The target was thioredoxin-dependent peroxiredoxin from a bacterium.

Target sequence: MNFPFTNGDKAFDFQLTDCLGKEWRLSDHSGKLVCLYFARGEYCPTTRGEFAYFNAFARLFKKMNCEFVFVVNGGRAEHAKFAKDLRIALPILVDDDGAIGEKYGIYGVNHNDMKRDDYKNYIAPGVYLIDVEGEISAFWLASAPRGLPSPESILGILGYAEHNNGKY

Starting binder, an antibody Fv with heavy chain (H:) and light chain (L:), each numbered sequentially: VH: EVQLQQSGTVLARPGASVKMSCKASGYNFEIFAMHWVKQRPGQGLEWIGTIFPELGIASYNQKFKGKAKLTAVTSASTAYMEVSSLTNEDSAVYYCTRSFAGYTFLMGYWGQGTSVTVSS VL: DVLMTQTPLSLPVSLGDQASISCRSSQSDEYSNVLNFPEWYLQKPGQSPKLLIYKVSKRLSGVPDRFSGSGSGTDFTLKISRVEAEDLGVYYCFQGVYGPTFGGGTKLEIK

All structures and binding effects described here are computational predictions, not laboratory measurements.

The first mutant was H:Thr104Gly + H:Phe105Tyr, two neighboring mutations in CDR-H3. It was favored by the calculation over the starting design and became the current lead. H:Thr104 had rested on the target's Gly156 and Gly159, whereas H:Gly104 made only marginal contact with Leu155 and Gly156. Next to it, H:Phe105 had been in slight contact with the target's Glu152 and Gly156, and H:Tyr105 settled more firmly on Gly156. H:Ala101 gained contact with the target's Gly159, while L:Phe37 gained both packing and a backbone hydrogen bond to Tyr160. Losing the threonine side chain may have relieved crowding against this glycine-containing surface, but the pair does not show which mutation mattered.

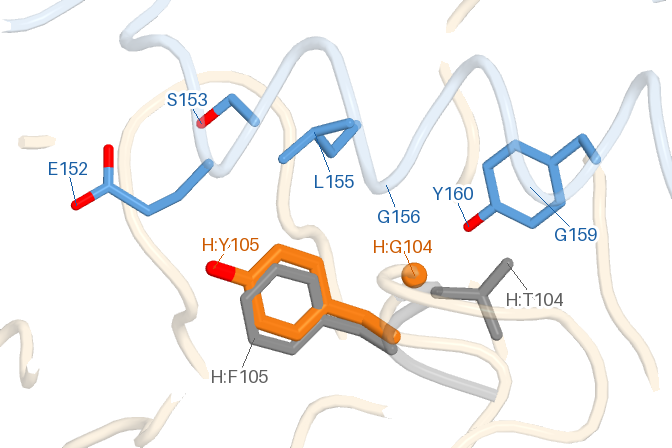
H:Thr104Gly + H:Phe105Tyr, with the old side chains in gray, the new ones in orange and the target's residues, including Glu152, Leu155, Gly156 and Gly159, in blue. These views use one predicted model apiece and draw its polar contacts as dashes; the discussion ignores those that don't recur across predictions.

The next mutant joined H:Leu55Val in CDR-H2 to H:Phe100Leu in CDR-H3. Predicted binding was stronger than for the current lead, so both mutations were carried forward. H:Leu55 had touched the target's Phe57 and Leu60; the shorter H:Val55 kept only Leu60. H:Phe100 had made slight contact with the target's His163, and H:Leu100 packed there properly. Elsewhere, H:Glu54 gained contact with the target's Leu60, and the side chain of L:Ser32 formed a hydrogen bond to the backbone of Leu141. One plausible reading is that two smaller hydrophobic side chains fitted this surface with less strain, though their separate shares are unknown.

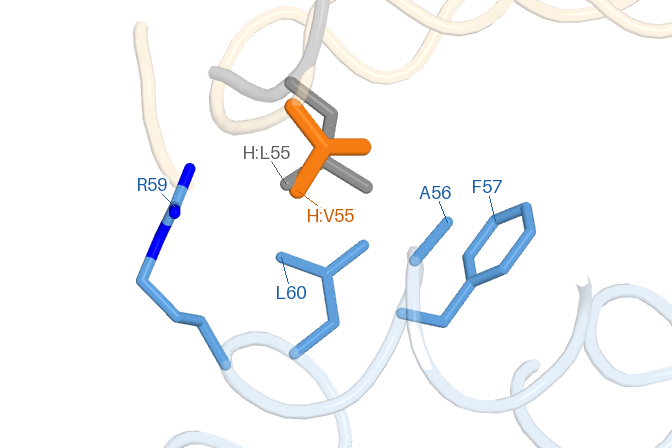
H:Leu55Val beside the target's Ala56, Phe57, Arg59 and Leu60.

H:Ala101Gly + H:Leu106Pro then altered two positions in CDR-H3. This mutant was strongly disfavored, and the current lead stayed in place. Before the change, H:Ala101 lay against the target's His163, and H:Leu106 against Tyr160 and His163. Afterward, neither H:Gly101 nor H:Pro106 could be placed reliably in the model, so no replacement contacts can be described. Glycine adds flexibility and proline restricts the backbone, so the loop may have lost the shape that held it on the target; which mutation did more harm cannot be told.

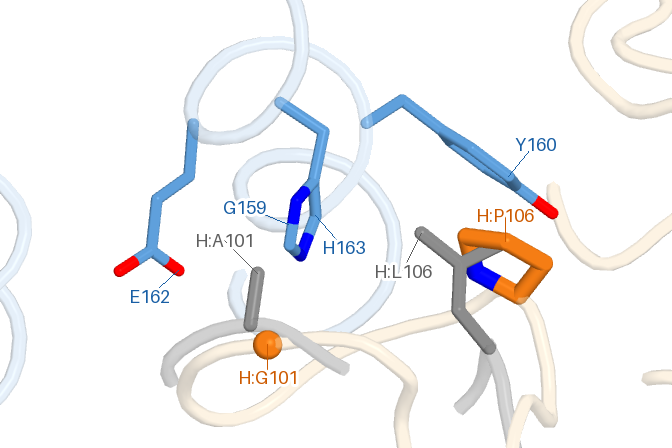
H:Ala101Gly + H:Leu106Pro near the target's Gly159, Tyr160, Glu162 and His163.

H:Ser59Gly + H:Tyr103Trp paired a CDR-H2 mutation with one in CDR-H3. It was a far poorer predicted binder than the current lead and was not kept. H:Ser59 had packed against the target's Glu152 and formed a hydrogen bond to it; H:Gly59, with no side chain to offer, was left with a marginal contact. H:Trp103 touched the same target residues as H:Tyr103 had: Leu60, Met64 and Leu155. On the light chain, L:Ser32 lost its contact with the target's Trp140 and its hydrogen bond to the backbone of Leu141, and L:Val97 lost a backbone hydrogen bond to Ser153. The missing polar partner for the acidic Glu152 is a likely contributor, but the larger indole at H:103 cannot be cleared of blame.

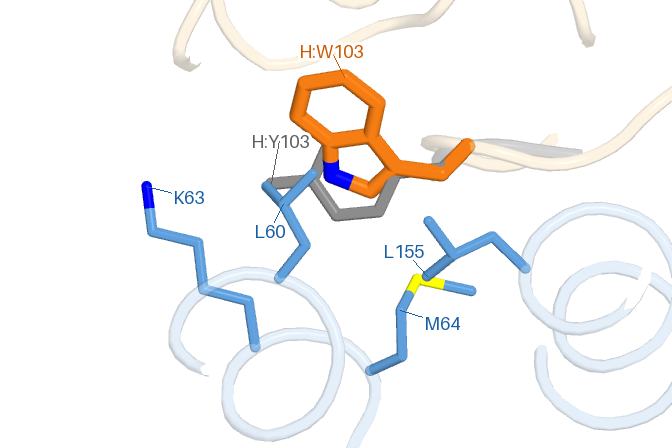
H:Tyr103Trp with the target's Leu60, Lys63, Met64 and Leu155.

L:Tyr54Trp was a single mutation in the light-chain framework, beside the binding loops. The calculation saw essentially no change, and the current lead was retained. L:Tyr54 had both packed on the target's His163 and formed a hydrogen bond to it. L:Trp54 gave up that bond but still packed on His163 and reached Asn164. The model also lost the L:Ser32 hydrogen bond to the backbone of Leu141 and the L:Val97 backbone hydrogen bond to Ser153. Preserving a broad aromatic surface against His163 may have made up for the lost polar contacts.

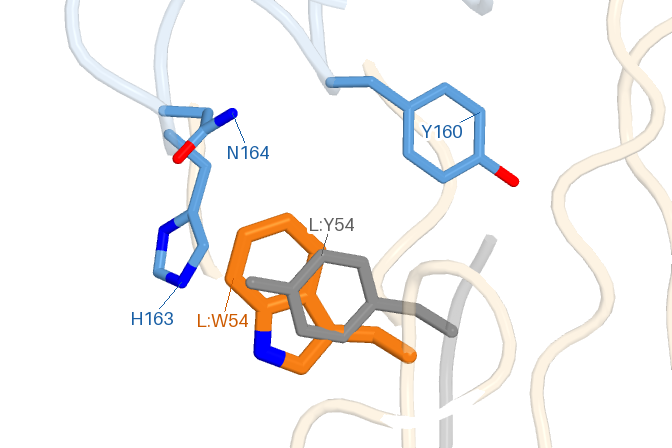
L:Tyr54Trp beside the target's Tyr160, His163 and Asn164.

L:Pro38Leu was a single mutation in CDR-L1. It was expected to help, and the mutant replaced the current lead. L:Pro38 had no lasting contact with the target, and L:Leu38 made only a marginal one with Tyr160. The clearer differences lay in neighboring residues: L:Asn33 packed on the target's Ala138 and its side chain formed a hydrogen bond to the backbone of Phe139, while L:Phe37 also gained contact with Ala138. Against this, L:Tyr54 lost its hydrogen bond to His163. Because the mutation stood alone, the predicted gain belongs to it, probably indirectly: leucine is less rigid than proline and may have let the loop settle better.

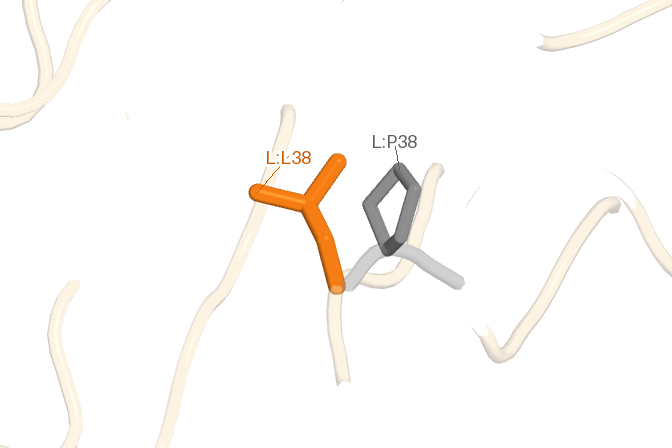
L:Pro38Leu, with no target residue close enough to be drawn.

L:Phe37Tyr came next, again in CDR-L1. Predicted binding was about the same, so phenylalanine stayed in the current lead. L:Phe37 packed against the target's Ala138, Ile157, Tyr160 and Tyr168, and its backbone formed a hydrogen bond to Tyr160. L:Tyr37 preserved all of this and added a side-chain hydrogen bond to the backbone of Ser137. The shared aromatic ring probably accounts for most of this residue's role, with the new bond perhaps offset by the cost of taking a hydroxyl out of water.

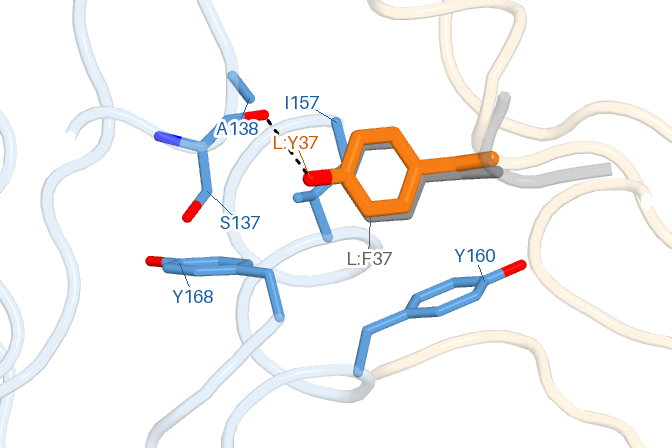
L:Phe37Tyr among the target's Ser137, Ala138, Ile157, Tyr160 and Tyr168.

H:Gly102Asn + L:Tyr31Glu changed CDR-H3 and CDR-L1 together. The calculation was neutral, and the current lead did not change. H:Gly102 had only grazed the target's Glu162; H:Asn102 packed on it and made a backbone hydrogen bond to it. Across the interface, L:Tyr31 had packed on the target's Phe3 and Ser143, contacts that L:Glu31 lost while keeping a backbone-to-backbone hydrogen bond with Leu141. H:Ile31 and H:Tyr103 gained contact with Lys63, and H:Ala101 lost contact with His163. Gains on the heavy chain may have balanced the loss of aromatic packing on the light chain, but the pair leaves each effect unresolved.

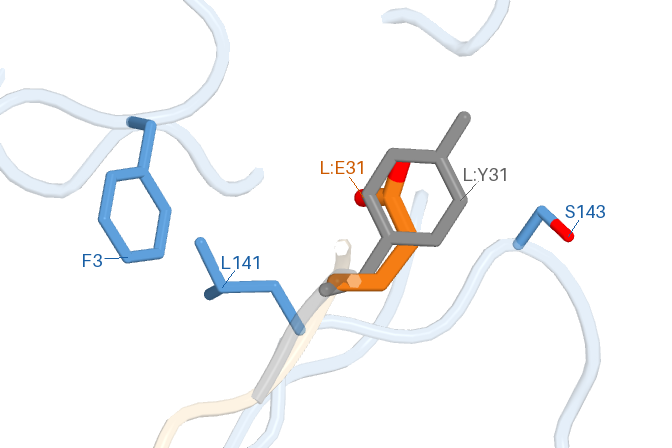
L:Tyr31Glu near the target's Phe3, Leu141 and Ser143.

H:Tyr103Phe removed a single hydroxyl in CDR-H3. It was predicted to bind about as well as the current lead, which was left as it was. Both H:Tyr103 and H:Phe103 packed on the target's Leu60, Met64 and Leu155, and the only other notable difference was a new contact between H:Ile31 and Lys63. The tyrosine hydroxyl therefore seems to contribute little against this largely hydrophobic group of residues.

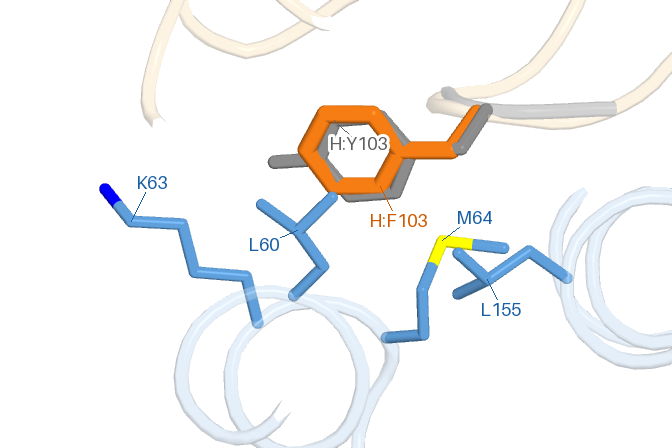
H:Tyr103Phe beside the target's Leu60, Lys63, Met64 and Leu155.

H:Phe52Gly + H:Leu106His combined mutations in CDR-H2 and CDR-H3. The mutant was predicted to destabilize the complex severely, and the current lead stood. H:Phe52 had spread over the target's Phe57, Leu60 and Glu152; H:Gly52 held no lasting contact. H:Leu106 had packed on the target's Tyr160 and His163, while H:His106 packed on Gly159 and Tyr160 and its side chain formed a hydrogen bond to the backbone of Gly159. H:Glu54 lost its backbone hydrogen bond to Arg59 and its contact with Leu60, and H:Ala101 no longer touched Gly159. Loss of the large hydrophobic ring at H:52 is a reasonable partial explanation, although the histidine may also have hurt.

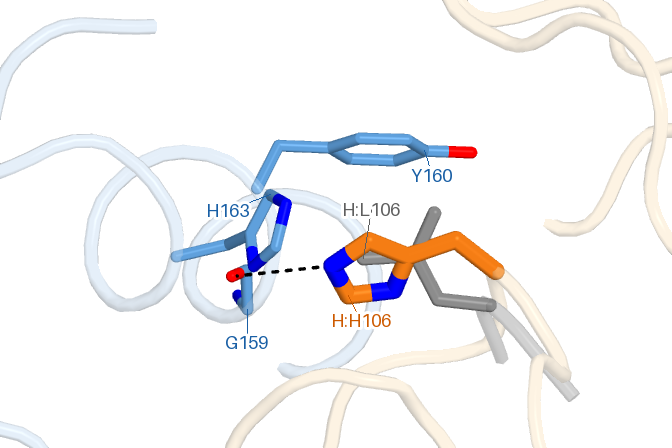
H:Leu106His with the target's Gly159, Tyr160 and His163.

H:Leu106Ile + L:Tyr98Gly paired a subtle change in CDR-H3 with a drastic one in CDR-L3. The result was a poorer predicted binder, and neither mutation entered the current lead. H:Ile106 still packed on the target's Tyr160 and His163, as H:Leu106 had. L:Tyr98 had made a slight contact with the target's Trp140; L:Gly98 instead formed a backbone hydrogen bond to Ser153. Farther away, H:Ala101 lost contact with Gly159, and L:Asn33 lost both its contact with Ala138 and its side-chain hydrogen bond to the backbone of Phe139. Those losses fit the poorer prediction, but do not reveal which mutation caused them.

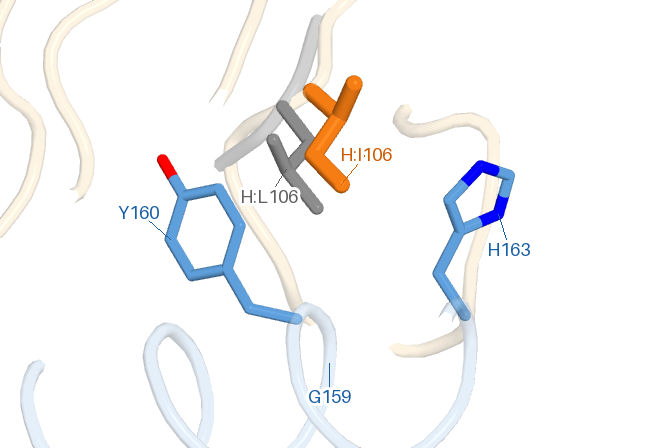
H:Leu106Ile near the target's Gly159, Tyr160 and His163.

L:Glu30Arg reversed a charge in CDR-L1. The calculation registered no meaningful difference, and the current lead was unchanged. L:Glu30 had been in slight contact with the target's Phe3, and L:Arg30 had no lasting contact at all. With so little engagement before or after, the side chain's charge probably had little to act on.

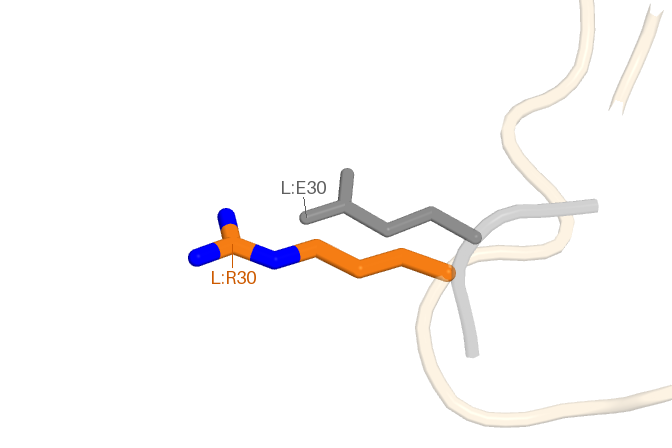
L:Glu30Arg, with no target residue close enough to be drawn.

H:Tyr105Phe restored the starting residue at this CDR-H3 position. Predicted binding was level with the current lead, so tyrosine remained. Either aromatic residue packed on the target's Gly156, which suggests that the hydroxyl adds little. It also makes H:Thr104Gly the likelier source of the gain in the first mutant, though that gain was computed in an earlier version of the binder.

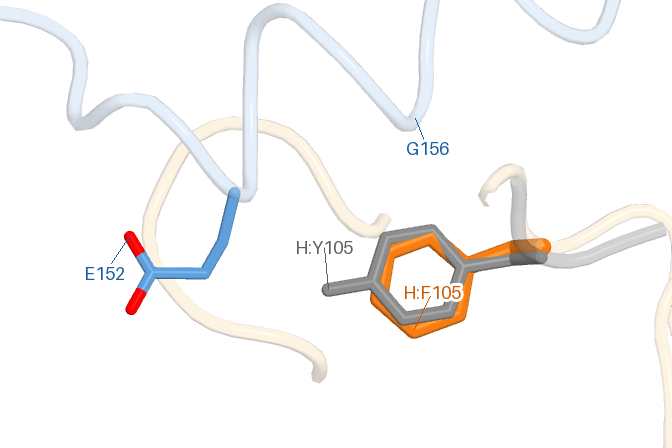
H:Tyr105Phe beside the target's Glu152 and Gly156.

H:Ile57Leu + H:Gly104Asp joined a conservative mutation in CDR-H2 to the introduction of a charge in CDR-H3. It was a much poorer predicted binder, and the current lead was kept. H:Ile57 had rested on the target's Phe57; H:Leu57 touched both Ala56 and Phe57. H:Gly104 had lain lightly near the target's Leu155, Gly156 and Gly159, whereas H:Asp104 packed on the two glycines. H:Tyr105 gained contact with Glu152, and L:Phe37 lost Ala138. More contact thus accompanied a worse prediction, perhaps because a charged side chain was pressed against a surface offering it no compensating partner; the leucine's share remains uncertain.

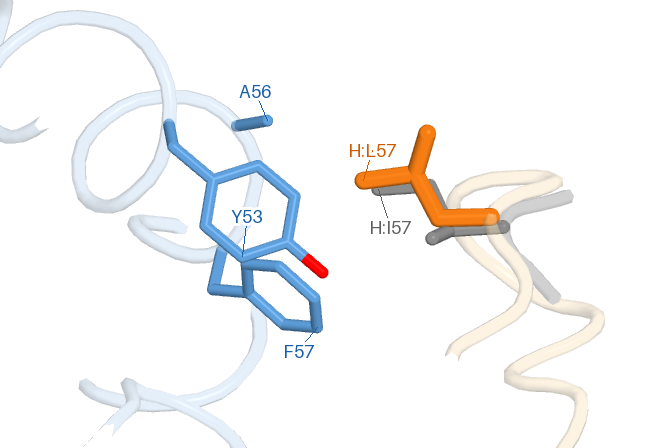
H:Ile57Leu with the target's Tyr53, Ala56 and Phe57.

H:Tyr103Gly + L:Phe37Leu removed one aromatic ring from each chain. The mutant was disfavored by the calculation, leaving the current lead in place. H:Tyr103 had packed on the target's Leu60, Met64 and Leu155; H:Gly103 kept only slight contacts with Met64, Leu155 and Gly156. L:Leu37 retained Ile157, Tyr160 and the backbone hydrogen bond to Tyr160, but lost the contacts L:Phe37 had made with Ala138 and Tyr168. L:Asn33 also lost its contacts with Ala138 and Phe139, including the side-chain hydrogen bond to the backbone of Phe139. New contacts by H:Ile31, H:Phe52 and H:Val55 with Lys63, Leu155 and Phe57, respectively, evidently did not compensate. The reduced aromatic surface is a plausible cause, but this pair cannot assign it to one chain.

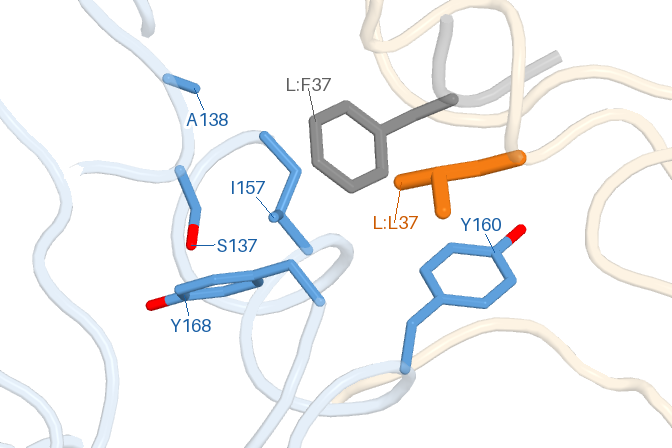
L:Phe37Leu among the target's Ser137, Ala138, Ile157, Tyr160 and Tyr168.

H:Leu106Tyr + L:Val34Met placed longer side chains in CDR-H3 and CDR-L1. It was expected to hurt, and the current lead remained. H:Tyr106 kept the packing of H:Leu106 on the target's Tyr160 and His163 and added a hydrogen bond to His163. L:Met34, like L:Val34, packed on the target's Trp140 and Ile157. The contacts at the mutated positions therefore do not explain the result. Nearby, H:Ala101 lost contact with Gly159 and Glu162, and L:Glu39 lost its packing on Tyr160; the added bulk may have shifted these neighbors.

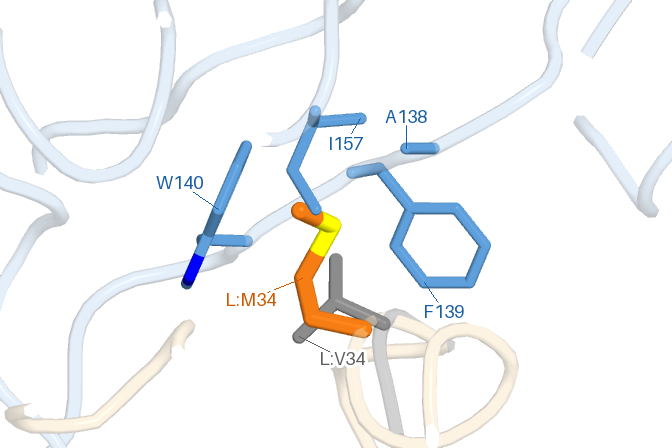
L:Val34Met with the target's Ala138, Phe139, Trp140 and Ile157.

H:Tyr103Gly was then computed alone. Predicted binding was about the same as for the current lead, which was retained. H:Tyr103 had packed on the target's Leu60, Met64 and Leu155, while H:Gly103 made only slight contacts with these residues and Gly156. H:Val55 exchanged its contact with Leu60 for one with Phe57, which may have helped to compensate. Since this mutation was tolerated alone, the poorer prediction for its pairing with L:Phe37Leu points toward the leucine, or toward the two losses acting together.

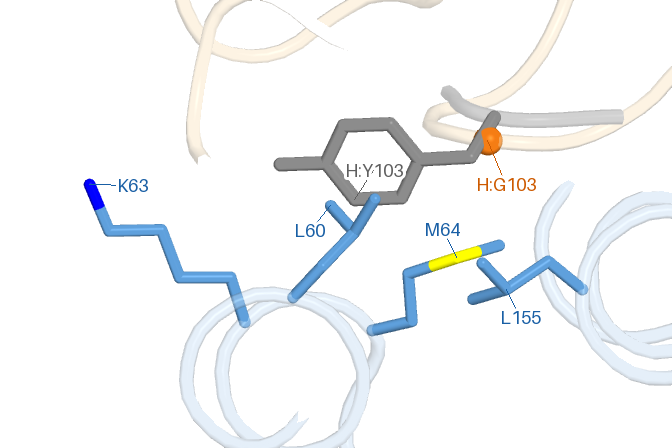
H:Tyr103Gly near the target's Leu60, Lys63, Met64 and Leu155.

The best design overall was the lead established by L:Pro38Leu, which also carried H:Leu55Val, H:Phe100Leu, H:Thr104Gly and H:Phe105Tyr. It was a far better predicted binder than the starting design.

Final binder, heavy and light chains: VH: EVQLQQSGTVLARPGASVKMSCKASGYNFEIFAMHWVKQRPGQGLEWIGTIFPEVGIASYNQKFKGKAKLTAVTSASTAYMEVSSLTNEDSAVYYCTRSLAGYGYLMGYWGQGTSVTVSS VL: DVLMTQTPLSLPVSLGDQASISCRSSQSDEYSNVLNFLEWYLQKPGQSPKLLIYKVSKRLSGVPDRFSGSGSGTDFTLKISRVEAEDLGVYYCFQGVYGPTFGGGTKLEIK

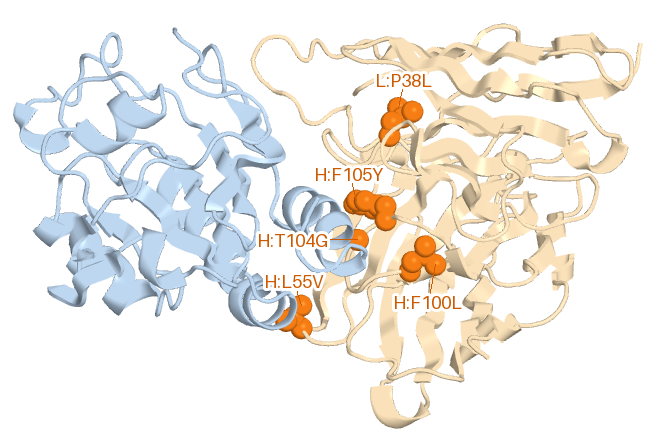
The whole final complex, with the target in pale blue, the binder in pale orange and the side chains that differ from the start as orange spheres.

For this target, the predictions favor a mainly hydrophobic interface with a few well-placed polar contacts. At H:52, a large aromatic side chain suits the target's Phe57 and Leu60, and glycine is best avoided, although its poor result came in a pair. H:Ser59 gives Glu152 a polar partner; its replacement by glycine was also tested only in a pair. H:Glu54 forms a salt bridge with the target's Lys63, a sensible match of charges that no mutation tested.

In CDR-H3, position H:104 appears to want something very small, and aspartate there is a risk. Leucine is the safest choice at H:106: proline, histidine, isoleucine and tyrosine all appeared in poorer mutants, though never alone. H:103 is more forgiving than its contacts suggest, since phenylalanine and even glycine were tolerated singly. H:105 accepts either tyrosine or phenylalanine.

On the light chain, L:37 favors an aromatic ring against the target's Ala138, Ile157, Tyr160 and Tyr168, while leucine is doubtful. L:54 accepts tyrosine or tryptophan beside His163, and leucine is preferred to proline at L:38. The broader lesson is that adding contacts is not enough: several mutants kept or gained them at the mutated position and were still predicted to bind less well.